Interviewer: What is the target?

Designer: A DUF6527 family protein from Actinomycetes, possibly just one domain of it. The binder is a nanobody.

Interviewer: These are the starting sequences, each numbered sequentially rather than by an antibody scheme.

Target: MKEFEKIEIVERFPQGDNFKHGVLYYNKVIRMLKYFCPCGKCEQKEALAIADTFDRAQRLWSLEINEGKATVQASVGSGNQCKSHYFIQDNVIL

Nanobody: QVQLVESGGGLVQAEGSLRLSCLVSGDTFSYFFVGWYRQAPGKQREFVARIFDDNPLQYADSVRGRFTISKDNSKKTLYLQMGSLQPEDTAVYYCRLDPPPGYWGQGTQVTVSS

Predicted complex (target, then binder):
């Protein structure tokens, strides 16, 4: 897929079938960004711990939301089966 | 307020094993990412492993296949089973609740001799 459809700011993550593909879920209470891997082939969910600044050594990402679109610093590398590696910039998967 | 207490560190020979525990006080344990970090002398604190309920377990590449993270919600305890230990695994190991700013434990020393 080429971009996420939207970012939803939540206090609890949706459960089961309510957790939709193509949607970024930001839980503002626990500062976690969660979403289905955009590879299109796996059902794996990614979960990113969000901090004020990116920290590669602690595996912390930063998140900026501008006009309803999310930018994540820096790249995301899945350690899962699909081994996807990408950037998220204004919801666009690069 | 949340407190975290690490235990299980010690001196072990290379290729040995250790199991670290982290007891978390309070009733929020099951709602957070819970993870292990380590700090070797003169280095910054680095990610080791992280667990959150239904998400895949996360590991640093340097420990994947050798370390296993797990938790027991009823005991509010996070575990790190460390196998095939090498001298470069020598560090103070910390547990932490994510989100930031995070609550850190005081750490437990792991020393791997050659």

Where is the site?

Designer: It spans target strands bearing Met32, Lys34 and Lys45 to Ala49, neighbouring loops, and a helical stretch at Ala57 and Gln58. Every structure and effect on binding here is computed, not measured.

Interviewer: What's the verdict on the opening round's binder changes, Arg50→His, Phe52→Met and Arg96→Phe?

Designer: Unfavourable, with weaker predicted binding. In the incumbent, our best design so far, CDR2's Arg50 hydrogen-bonds to the backbone of target Gln58 and Arg59, Phe52 rests against target Phe13 and Met32, and CDR3's Arg96 hydrogen-bonds to target Gln58. The variant has no reliable placement, and no single change can be blamed.

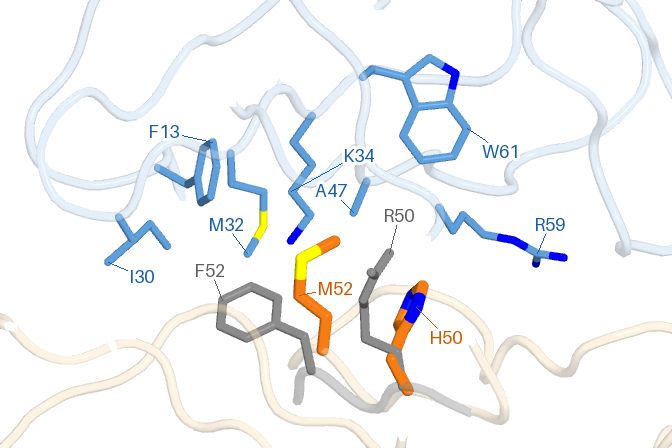
Phe52→Met and Arg50→His overlaid on the earlier pose near target Phe13, Met32 and Arg59, with old side chains gray, new ones orange and target residues blue. Throughout, dashed lines are the polar contacts of just the one model drawn; a bond that most other predictions lack is treated as absent in the text.

Interviewer: What does Arg50→Pro alone do to affinity?

Designer: Reduces it, by prediction, and leaves the pose uncertain. Proline cannot donate arginine's hydrogen bonds to the target backbone, and may also distort the binder's strand.

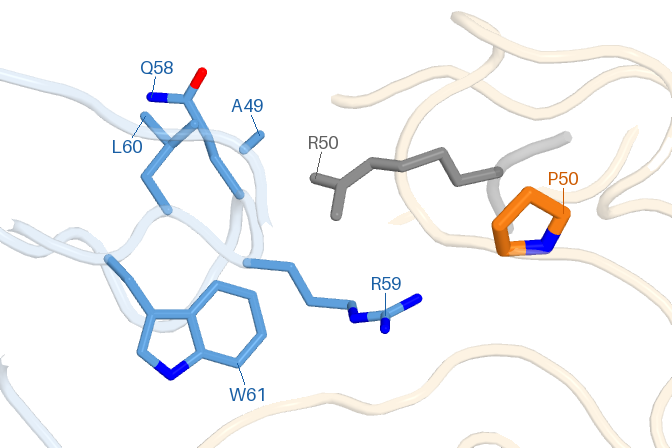
Arg50→Pro beside target Gln58 and Arg59.

Interviewer: Should Asn55→Ser bind worse than the incumbent?

Designer: No, it is expected to bind better. This CDR2 asparagine hydrogen-bonds to target Lys34; serine bonds to the backbone of target Lys45 instead, and binder Asp54 settles against that lysine. A shorter polar group seems to fit more closely. This becomes the incumbent.

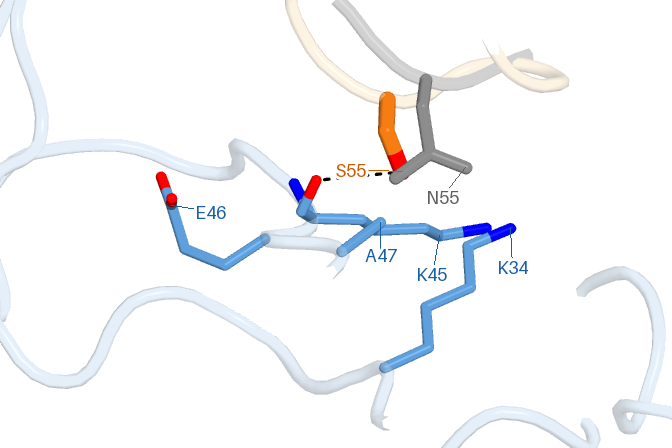
Asn55→Ser near target Lys34 and Lys45.

Interviewer: What verdict would you give Asp53→Gln, Gln58→Arg and Asp98→Asn?

Designer: Very unfavourable; predicted binding drops sharply. In CDR2, Asp53 forms a salt bridge with target Lys34 and Gln58 bonds to target Ala47's backbone, while CDR3's Asp98 has no lasting contact. No dependable pose emerges, though losing the charge pair is a plausible cause.

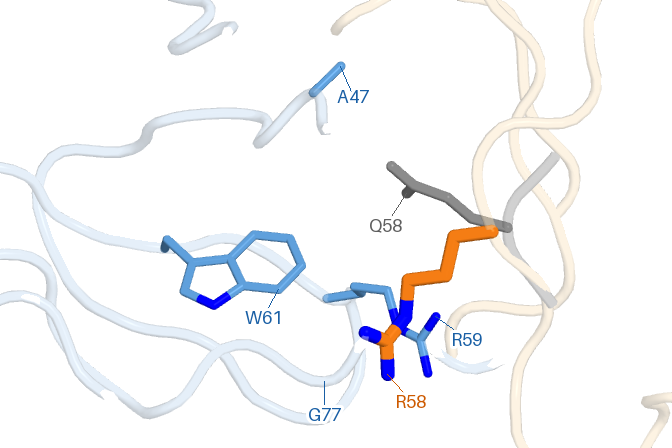
Gln58→Arg overlaid on the earlier pose near target Ala47 and Trp61.

Interviewer: And the verdict on Tyr31→Asn, Gln58→Arg and Asp98→Asn?

Designer: Favourable: modelled binding improves. Binder Arg58 gives up the Ala47 bond for a salt bridge with target Glu46 and a hydrogen bond to target Gly77's backbone, despite the like charge of target Arg59 nearby. Asn98 meets target Ile30 as binder Pro99 leaves it, and CDR1's position 31 only grazes Ile30 either way. Credit can't be divided, and all three carry forward. The previous round's loss now points toward Asp53→Gln.

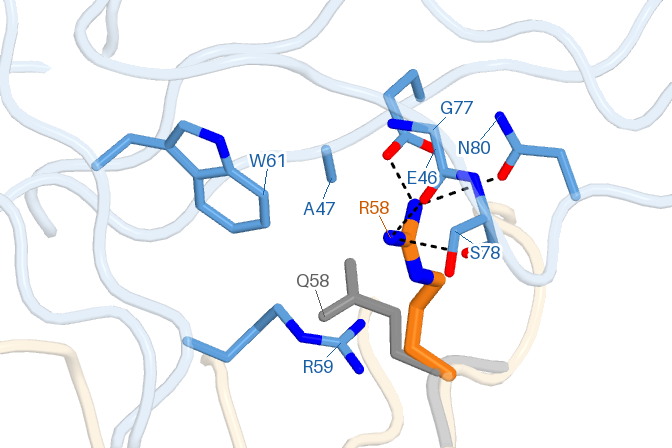
Gln58→Arg among target Glu46, Arg59 and Gly77.

Interviewer: What does Arg50→Lys do to affinity?

Designer: Greatly reduces it in the prediction. In this incumbent, Arg50 bonds to target Ala47's backbone; with lysine, no trustworthy pose appears. Positive charge alone seems insufficient, perhaps because arginine reaches farther and offers more hydrogen-bond donors.

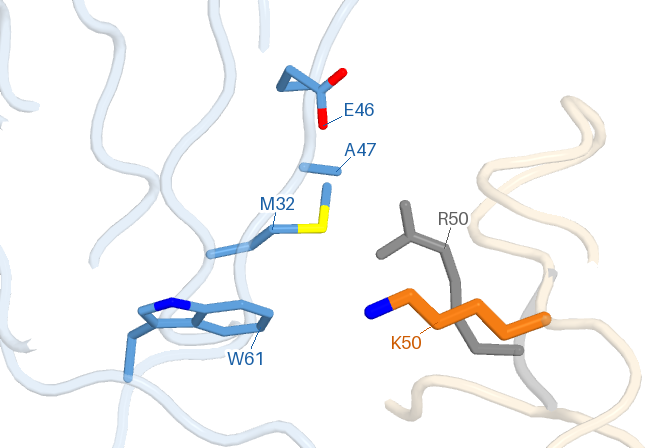
Arg50→Lys near target Met32 and Ala47.

Interviewer: Should Phe33→Ala bind worse?

Designer: No, the prediction is better binding. This CDR1 phenylalanine lies against target Met32 and Ala49. Alanine keeps the Met32 contact, and binder Arg50 takes over at Ala49, so removing the ring may make room for the arginine. This is the new incumbent.

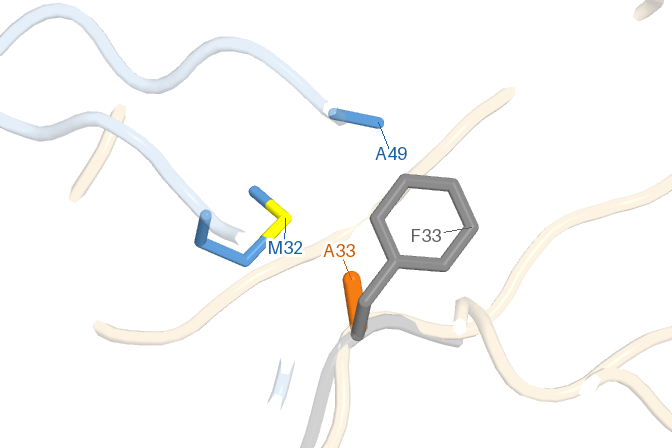
Phe33→Ala beside target Met32 and Ala49.

Interviewer: What verdict would you give Pro99→Gln?

Designer: Unfavourable; computed binding goes down. Proline sits against target Arg31, whereas glutamine finds no stable partner, and framework Gln44 loses target Ala57. The rigid ring may hold CDR3 in shape.

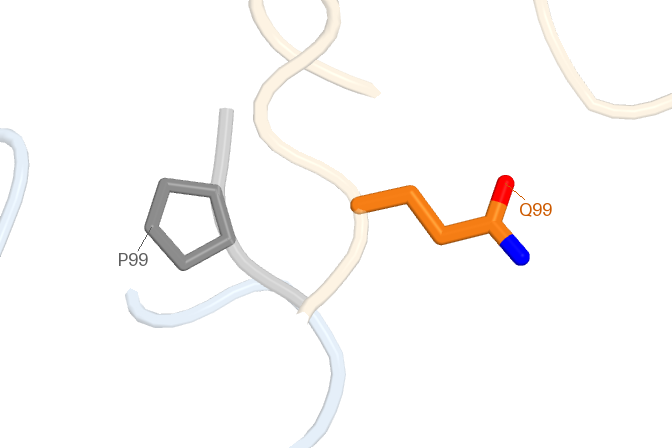
Pro99→Gln, with the old binder laid onto the new pose.

Interviewer: What's the verdict on Phe32→Tyr?

Designer: Neutral. Predicted binding is about unchanged. Either ring in CDR1 leans on target Ile30, and the hydroxyl apparently adds little. The incumbent stays.

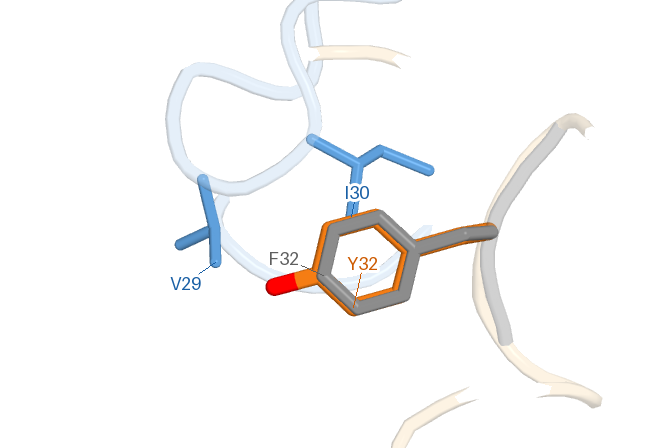
Phe32→Tyr near target Val29 and Ile30.

Interviewer: What do Asp53→Gln, Pro99→Gln and Pro100→Arg do to affinity?

Designer: Cut it steeply, as modelled, with no credible pose. They remove the salt bridge to target Lys34 and both prolines near target Arg31, though Pro100 only brushes it. Their separate shares are unclear.

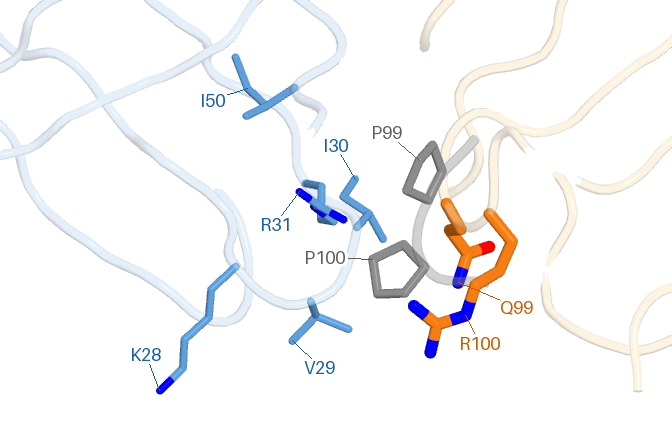
Pro99→Gln and Pro100→Arg near target Ile30 and Arg31.

Interviewer: Should Ser55→Leu bind worse than the incumbent?

Designer: Yes, it is predicted to be worse. Leucine lies along target Lys45, Glu46 and Ala47 but cannot make serine's hydrogen bond. Binder Arg50 also shifts from the backbone of target Gln58 and Arg59 to that of Ala47. The added bulk seems to unsettle the neighbouring fit.

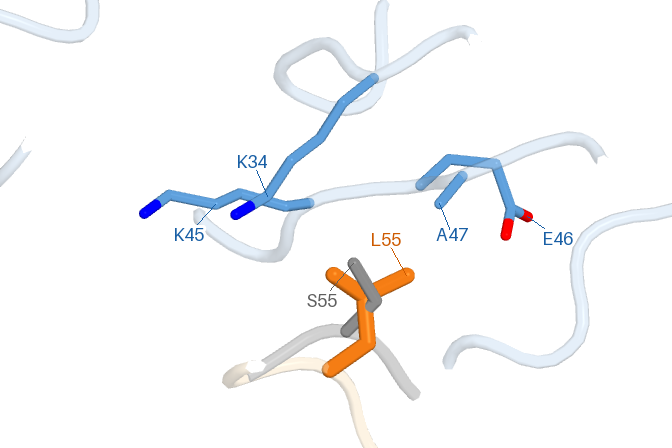
Ser55→Leu beside target Lys45, Glu46 and Ala47.

Interviewer: Your verdict on Arg50→Leu?

Designer: Strongly unfavourable; expected binding plunges and the placement is uncertain. Arginine touches target Ala49 and Arg59 while bonding to the backbone of target Gln58 and Arg59. Leucine could offer only nonpolar contact, again suggesting that long-reaching donors matter.

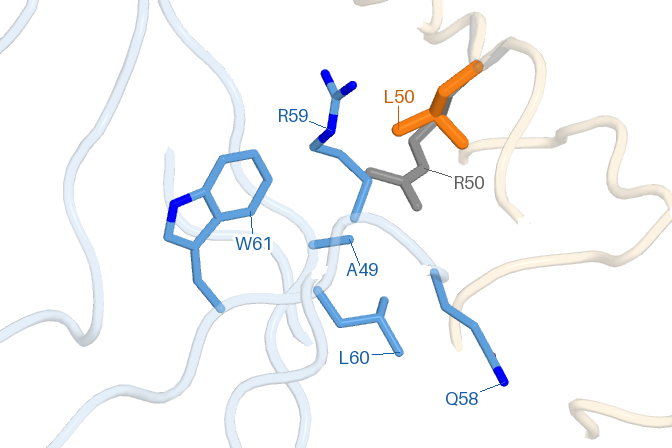
Arg50→Leu overlaid on the earlier pose near target Ala49, Gln58 and Arg59.

Interviewer: What's the verdict on Asp53→Gln by itself?

Designer: Unfavourable, with far weaker predicted binding and no convincing pose. Neutral glutamine cannot form the salt bridge with target Lys34. This change could alone account for the losses in both earlier combinations containing it.

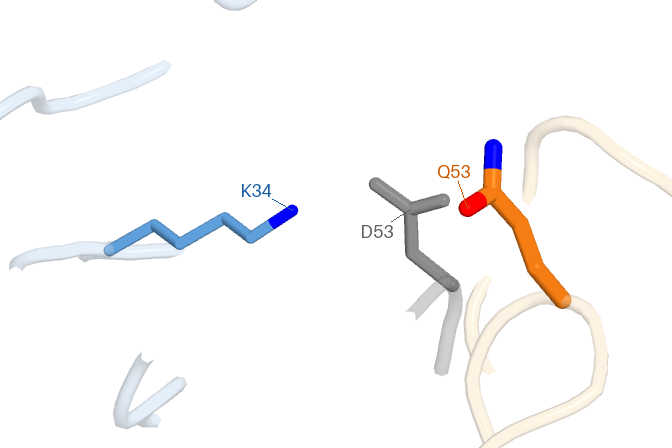
Asp53→Gln overlaid on the earlier pose beside target Lys34.

Interviewer: What do Phe32→Ile, Asp53→Glu and Tyr59→Trp do to affinity?

Designer: Reduce it greatly, by prediction. Glutamate keeps the bridge to target Lys34, but isoleucine loses target Ile30, and CDR2's position 59 only skims target Arg59 with either ring. The lost packing or the longer acid could be responsible; keeping the charge pair isn't enough here.

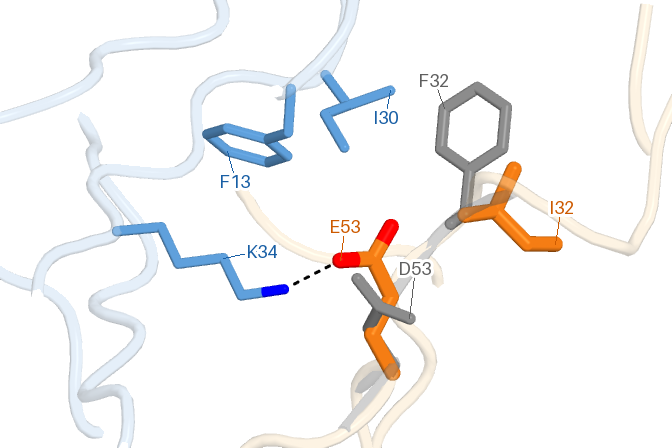
Asp53→Glu and Phe32→Ile near target Ile30 and Lys34.

Interviewer: Should Asp53→Trp bind worse?

Designer: Yes, far worse in the prediction. Tryptophan trades the salt bridge for glancing contact with target Gln15 and Lys34. Binder Phe52 gains contact with Lys34, and Asn98 bonds to the backbone of target Ile30 and Arg31, but these evidently don't replace a short acid.

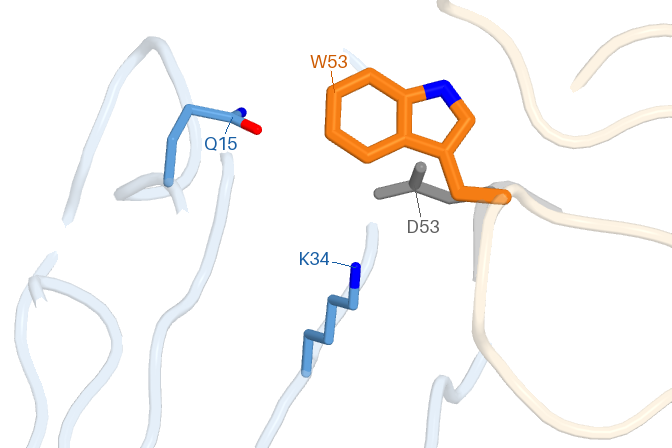
Asp53→Trp near target Gln15 and Lys34.

Interviewer: What verdict would you give Leu57→Ser, Arg58→Phe and Pro99→Asp?

Designer: Very unfavourable; modelled binding falls a long way. Phenylalanine rests on target Arg59, giving up arginine's links to target Glu46, Trp61 and Gly77. Aspartate loses target Arg31, and serine loses leucine's faint touch on target Gly79. Several losses coincide, so none takes sole blame.

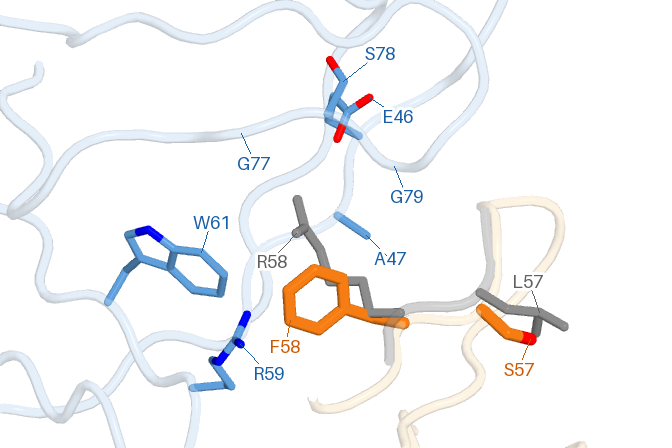
Arg58→Phe and Leu57→Ser near target Glu46, Arg59 and Gly79.

Interviewer: And the verdict on Arg96→Ser?

Designer: Unfavourable, with weaker binding expected. Serine is probably too short to keep the hydrogen bond to target Gln58. Binder Pro100 gains a backbone bond to target Arg31, but Arg50 loses target Ala49 and Ser55 loses its bond to target Lys45.

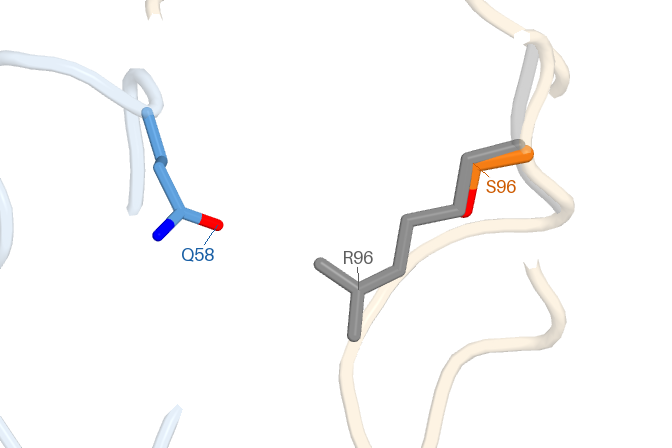
Arg96→Ser beside target Gln58.

Interviewer: What does Arg58→Ser do to affinity?

Designer: Reduces it, as computed. Serine hydrogen-bonds to target Arg59, and binder Leu57 gains a backbone bond to target Asn80, but the Glu46 bridge and the Trp61 and Gly77 contacts go. Those seem worth more than relief from the neighbouring positive charge.

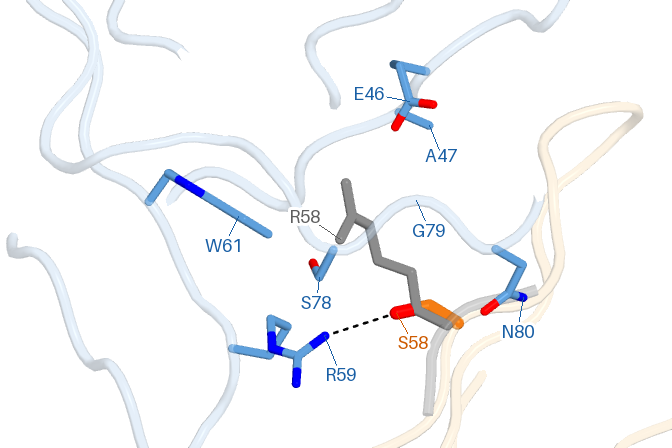
Arg58→Ser near target Glu46, Arg59 and Trp61.

Interviewer: Which design comes out best?

Designer: The incumbent carrying Tyr31→Asn, Phe33→Ala, Asn55→Ser, Gln58→Arg and Asp98→Asn. It is predicted to bind far better than the start, with a confidently modelled interface.

Final sequence: QVQLVESGGGLVQAEGSLRLSCLVSGDTFSNFAVGWYRQAPGKQREFVARIFDDSPLRYADSVRGRFTISKDNSKKTLYLQMGSLQPEDTAVYYCRLNPPPGYWGQGTQVTVSS

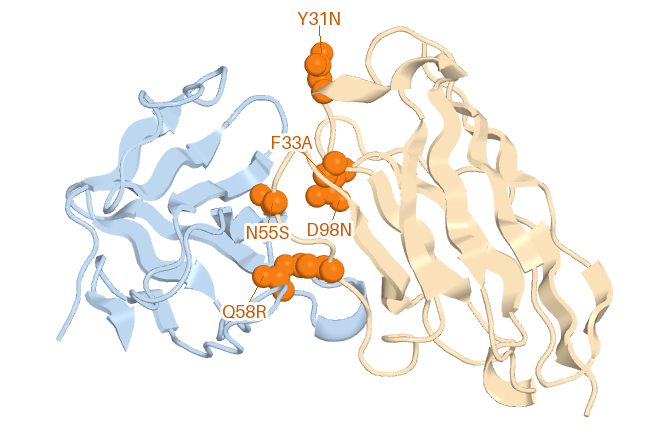
The whole final complex, with the target pale blue, the binder pale orange and side chains that differ from the start as orange spheres.

Interviewer: So what does this target want from a binder?

Designer: The predictions favor a polar CDR2 with well-matched charge and reach: Arg50 for the backbone of target Gln58 and Arg59, Asp53 for target Lys34, small polar Ser55 for target Lys45's backbone, and Arg58 for target Glu46. Around that, they favor a small residue at 33, Pro99 against target Arg31, Arg96 reaching target Gln58, and probably an aromatic ring at 32 against target Ile30.

Binder Asp54 also pairs with target Lys34 and Lys45, Phe52 covers a hydrophobic patch, and framework Tyr37 and Phe47 meet the helical stretch, though no round isolates their value. Above all, the predictions argue against replacing Arg50, even with lysine, or removing the charge at 53. They also discourage bulk at 33 or 55 and shortening the arginines at 58 and 96.